# Mutations in an antibody Fv against a transcriptional activator

Target, a transcriptional activator: MKLSKKDYDLLDKELMQFKDIDKSIATRQMELMSKDGINFITYRTNGLLNHPDMIVEKWSDDLILRNMDIFKETVQKLIEEMDNEQKEIFSLHWLNHQYSWEEVMFYINCSKSSIYRKRKAILKIYAKLKGWH

Starting Fv, numbered sequentially along each chain: VH: DVQLQESGPSLVKPSQTLSLTCSVTGDSIARGFWSWIRKFPGNRLEYMGYVDTEDNTYYNPSLKSRISITRDTSKNQYYLDLNSVTTEDTATYYCANFSGVYWGQGTLVTVSA VL: DIVLTQSPATLSVTPGNSVSLSCRASQSVEILLHWYQQKSHESPRLLIKAASTLLSGIPSRFSGSGSGTDFTLSINSVETEDFGMYFCQQTFDYPSTFGGGTKLEIK

All structures were modeled, and each binding outcome is a prediction drawn from those models, not a measurement.

1. VL E30W, in CDR-L1, was expected to enhance affinity over the starting design. VL Glu30 had rested against target Leu95 alone, whereas the tryptophan also reached target Ile79, Lys87, Phe90 and Ser91. A broad aromatic ring probably suited this largely nonpolar patch better than a charged carboxylate. The candidate became the reference, the best design so far and the basis for the next mutation.

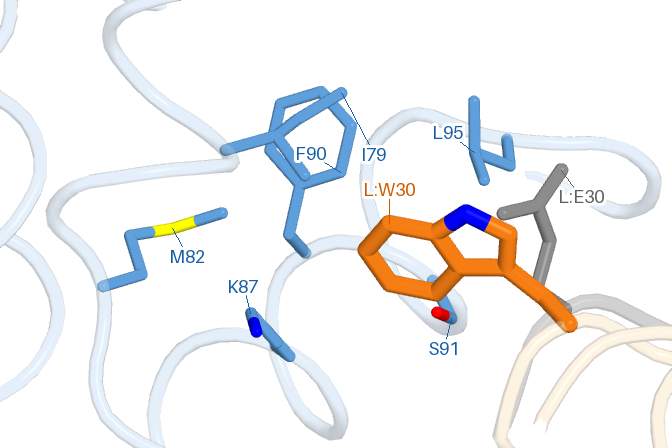
VL E30W is shown with the old side chain in gray, the new one in orange, and target Ile79, Lys87, Phe90, Ser91 and Leu95 in blue. The close-ups each come from a single predicted structure, whose polar contacts are dashed; a bond that most other predictions lack is treated as absent in the text.

2. VH S99N, in CDR-H3, left predicted affinity about the same. Both side chains lay against target Tyr107, and the asparagine added a hydrogen bond to its backbone. Among the shifts elsewhere, the VL Thr91 backbone gained a hydrogen bond to target Tyr99, while the VL Phe92 backbone lost one to target Asn96. Gains and losses may have offset each other, and the reference kept its serine.

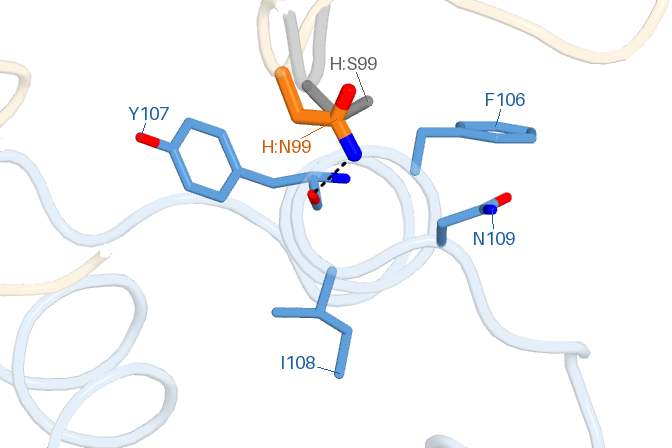
VH S99N is shown with target Phe106, Tyr107, Ile108 and Asn109.

3. Pairing the framework mutation VL K49R with VL T91S in CDR-L3 made no appreciable difference to expected affinity. Arginine retained the lysine's packing and salt bridge with target Glu88. Serine, like threonine, touched target Tyr107 and hydrogen-bonded to it. Each replacement preserved the relevant chemistry, a positive charge or a hydroxyl, and neither was adopted.

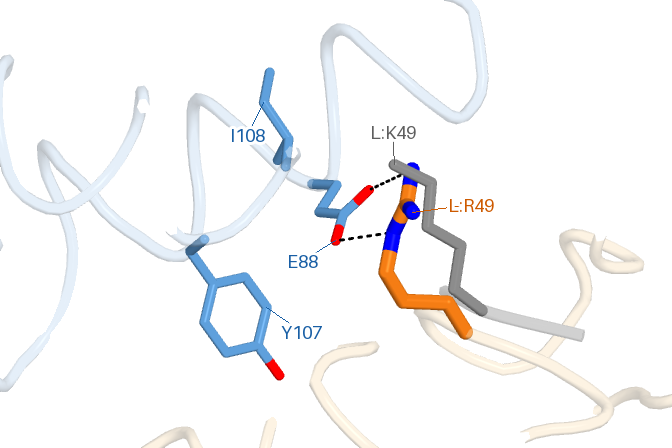
VL K49R is shown with target Glu88, Tyr107 and Ile108.

4. With VL T91S alone, affinity was predicted to hold steady. The hydrogen bond and packing with target Tyr107 both survived, which suggested that the threonine's methyl group contributed little. The reference was unchanged.

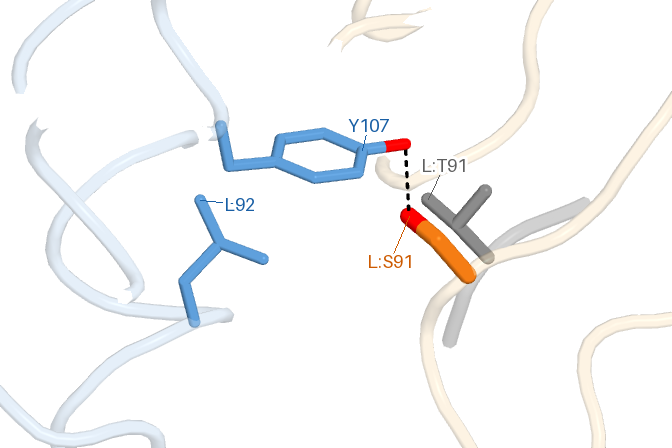
VL T91S is shown beside target Leu92 and Tyr107.

5. The candidate carrying VH F33I, in CDR-H1, had enhanced predicted affinity and became the reference. Isoleucine sat against target Glu103 and Phe106, just as phenylalanine had, so the new contacts lay elsewhere. VH Thr53 now packed against target Glu102, VH Phe98 met target Glu103, and the VL Thr91 backbone hydrogen-bonded to target Tyr99. The compact, branched side chain may have let its neighbors settle closer to this target helix. The hydrogen bond was a less likely explanation, having also appeared in candidate 2 without net benefit.

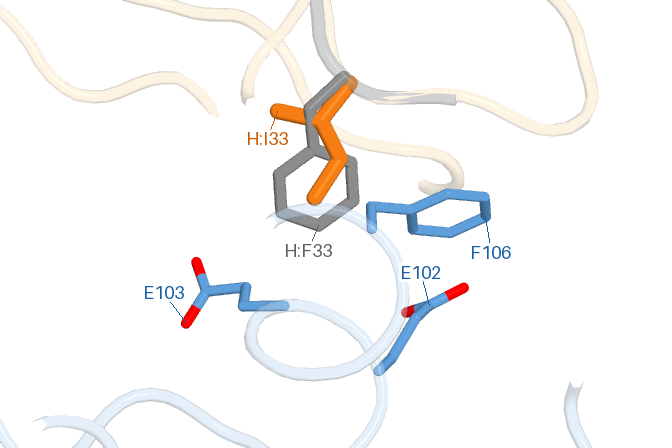
VH F33I is shown with target Glu102, Glu103 and Phe106.

6. The charge reversal VH E54K, in CDR-H2, was expected neither to enhance nor to reduce affinity. VH Glu54 had been close to the like charge of target Glu102. Lysine removed that pairing but found no lasting partner on the target. Any repulsion was probably weak, perhaps screened by solvent, and the mutation was dropped.

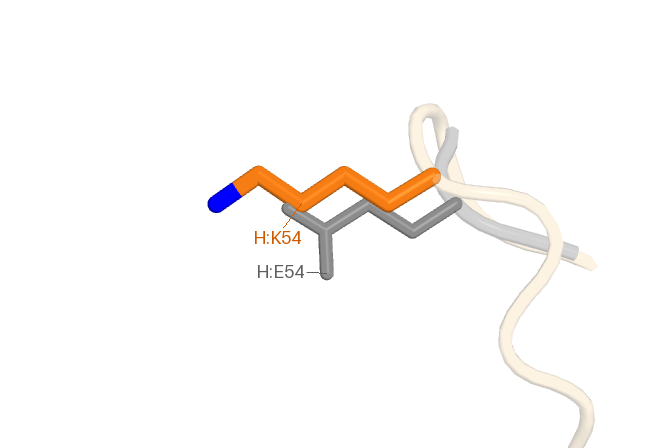
VH E54K is shown with no target residue near enough to be drawn.

7. VH R31N, in CDR-H1, gave about the same predicted affinity as the reference. Arginine and asparagine each only grazed target Phe106, so there was apparently little to gain or lose at this edge of the interface. The reference stayed as it was.

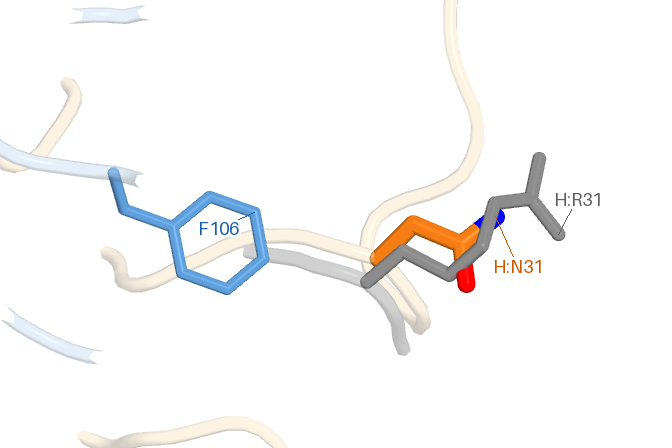
VH R31N is shown near target Phe106.

8. VH I33M was expected to reduce affinity. Methionine still contacted target Glu103 and Phe106, but some contacts that had arrived with isoleucine disappeared: VH Phe98 parted from target Glu103, and the VL Thr91 backbone lost its hydrogen bond to target Tyr99. Since phenylalanine, isoleucine and methionine are all hydrophobic and touched the same residues, shape seemed to decide this position, with the shorter, branched side chain fitting best. Isoleucine was retained.

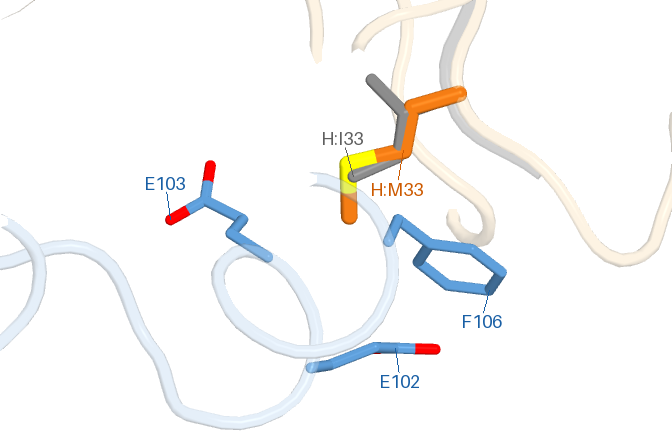
VH I33M is shown with target Glu102, Glu103 and Phe106.

9. Together, VH R31N and the CDR-L3 mutation VL Y94K were expected to enhance affinity. VL Tyr94 had leaned on target His97. The lysine instead lay along Gln98 and Tyr99 in the target's loop and formed a salt bridge with target Glu103. It also made hydrogen bonds with target Gln98 involving the backbone of each residue. Next door, VL Asp93 gained a hydrogen bond to the same glutamine, while VL Trp30 lost contact with target Phe90. VH Asn31 still only brushed target Phe106 and had been neutral alone in candidate 7, so the gain most likely came from the lysine, whose long chain could follow the loop and bring a positive charge to the glutamate. Both mutations passed into the new reference.

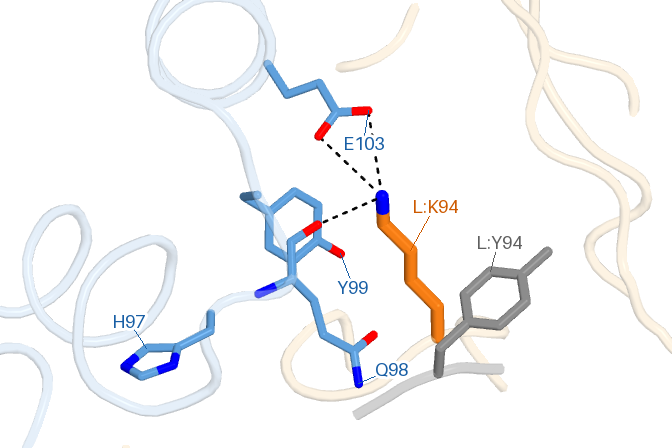
VL Y94K is shown with target His97, Gln98, Tyr99 and Glu103.

10. Predicted affinity was essentially unchanged by VL D93E, in CDR-L3. Aspartate had hydrogen-bonded to target Asn96 and Gln98, whereas the longer glutamate made only glancing contact with them. Those bonds may have been worth little, as is common where water can take a partner's place. The reference kept aspartate.

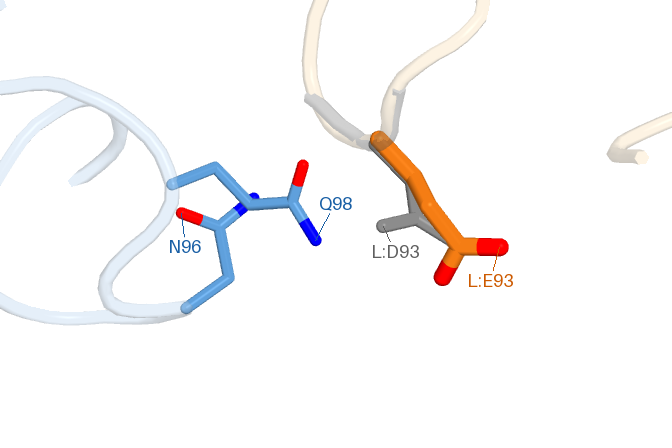
VL D93E is shown beside target Asn96 and Gln98.

11. VH I29V in CDR-H1, combined with VH V101A in CDR-H3, was expected to leave affinity where it was. Both mutations trimmed a nonpolar side chain, and neither position had a persistent contact with the target before or after. They were not carried forward.

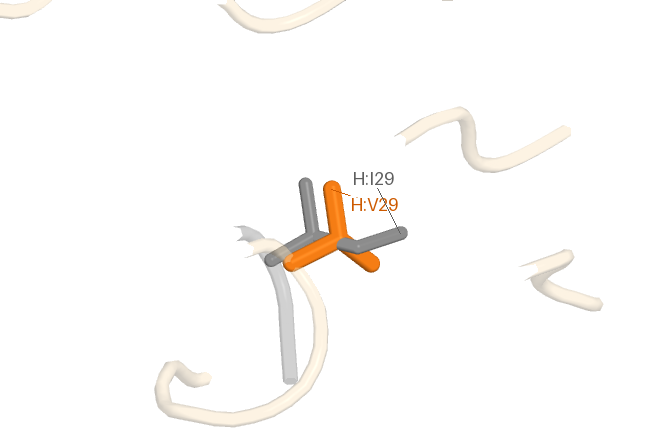
VH I29V is shown with no target residue close enough to appear.

12. For VH F98N, in CDR-H3, the prediction was reduced affinity. The phenylalanine had packed against target Tyr99, Glu103, Phe106 and Tyr107, and of these the asparagine reached only Phe106. A small polar amide probably could not fill the space among the target's aromatic rings. Phenylalanine stayed in the reference.

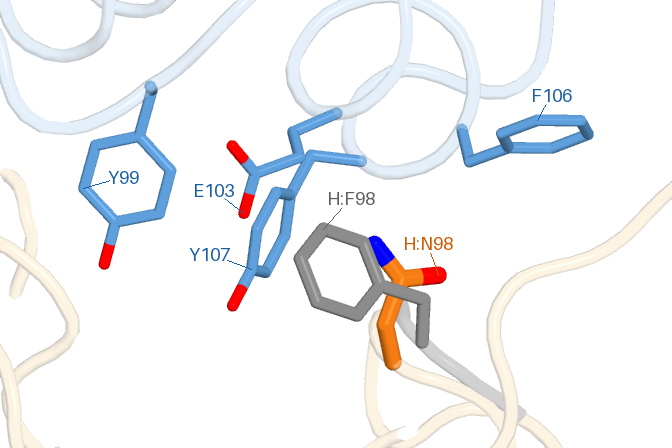
VH F98N is shown with target Tyr99, Glu103, Phe106 and Tyr107.

13. At the same position, VH F98Y roughly matched the reference in expected affinity. Tyrosine kept the packing against target Glu103, Phe106 and Tyr107 and added a hydrogen bond to that glutamate, but no longer touched target Tyr99. Taken with candidate 12, this suggested that the aromatic ring mattered and that the hydroxyl offered no net advantage. The mutation was not adopted.

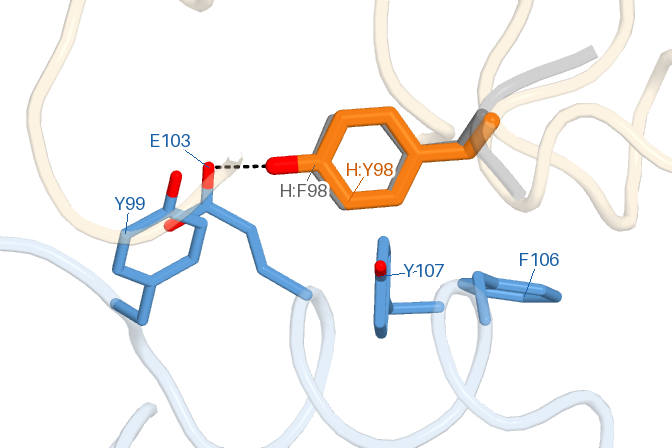
VH F98Y is shown with target Tyr99, Glu103, Phe106 and Tyr107.

14. Reversing a charge in CDR-L3 with VL K94E was expected to reduce affinity. Glutamate touched only target His97, giving up the salt bridge to target Glu103 and the contacts with target Gln98 and Tyr99. VH Tyr50 also lost its hydrogen bond to target Glu103. Elsewhere, VL Trp30 exchanged target Phe18 for Ser91, and VH Asp52 no longer sat near target Glu102. An acid was probably unwelcome beside the target's glutamates, consistent with lysine having also outperformed the uncharged tyrosine here. The reference kept lysine.

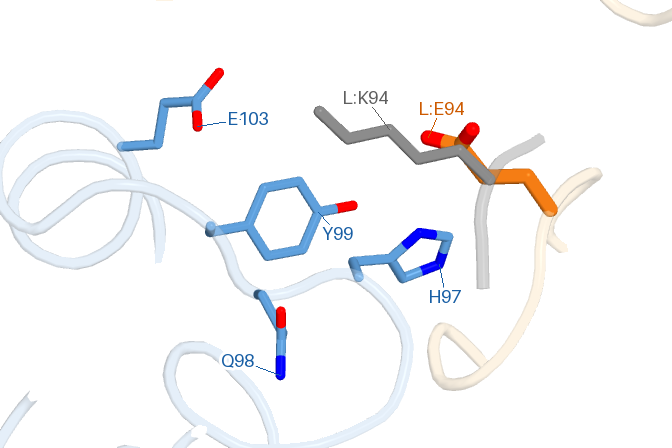
VL K94E is shown with target His97, Gln98, Tyr99 and Glu103.

The best design overall was candidate 9, which carried VH R31N and F33I with VL E30W and Y94K. Its predicted affinity was far better than that of the starting design, although confidence in the modeled interface was only moderate.

Final Fv: VH: DVQLQESGPSLVKPSQTLSLTCSVTGDSIANGIWSWIRKFPGNRLEYMGYVDTEDNTYYNPSLKSRISITRDTSKNQYYLDLNSVTTEDTATYYCANFSGVYWGQGTLVTVSA VL: DIVLTQSPATLSVTPGNSVSLSCRASQSVWILLHWYQQKSHESPRLLIKAASTLLSGIPSRFSGSGSGTDFTLSINSVETEDFGMYFCQQTFDKPSTFGGGTKLEIK

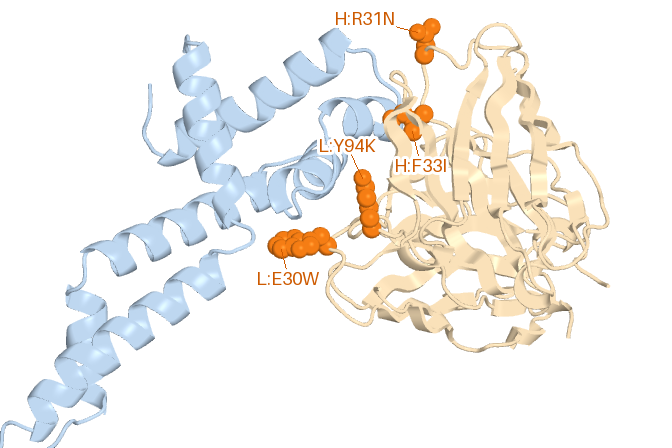
The final complex is shown with the target in pale blue, the Fv in pale orange, and the side chains that differ from the start as orange spheres.

Against this target, the predictions favored well-fitted nonpolar side chains and a well-placed positive charge. They preferred a large aromatic residue at VL 30, which in the final model covered target Phe18, Ile79 and Leu95, and a compact, branched one at VH 33, against target Glu103 and Phe106. They also favored phenylalanine or tyrosine at VH 98, against target Phe106 and Tyr107, and lysine at VL 94, running along target Gln98 and Tyr99 to reach Glu103. Either lysine or arginine served at VL 49 opposite target Glu88, as did threonine or serine at VL 91 beside target Tyr107.

The predictions argued against a long or bulky side chain at VH 33, a small polar one at VH 98 and an acidic one at VL 94. Mutations at positions with little or no target contact made little difference to expected affinity, and an extra hydrogen bond was not by itself enough to enhance it.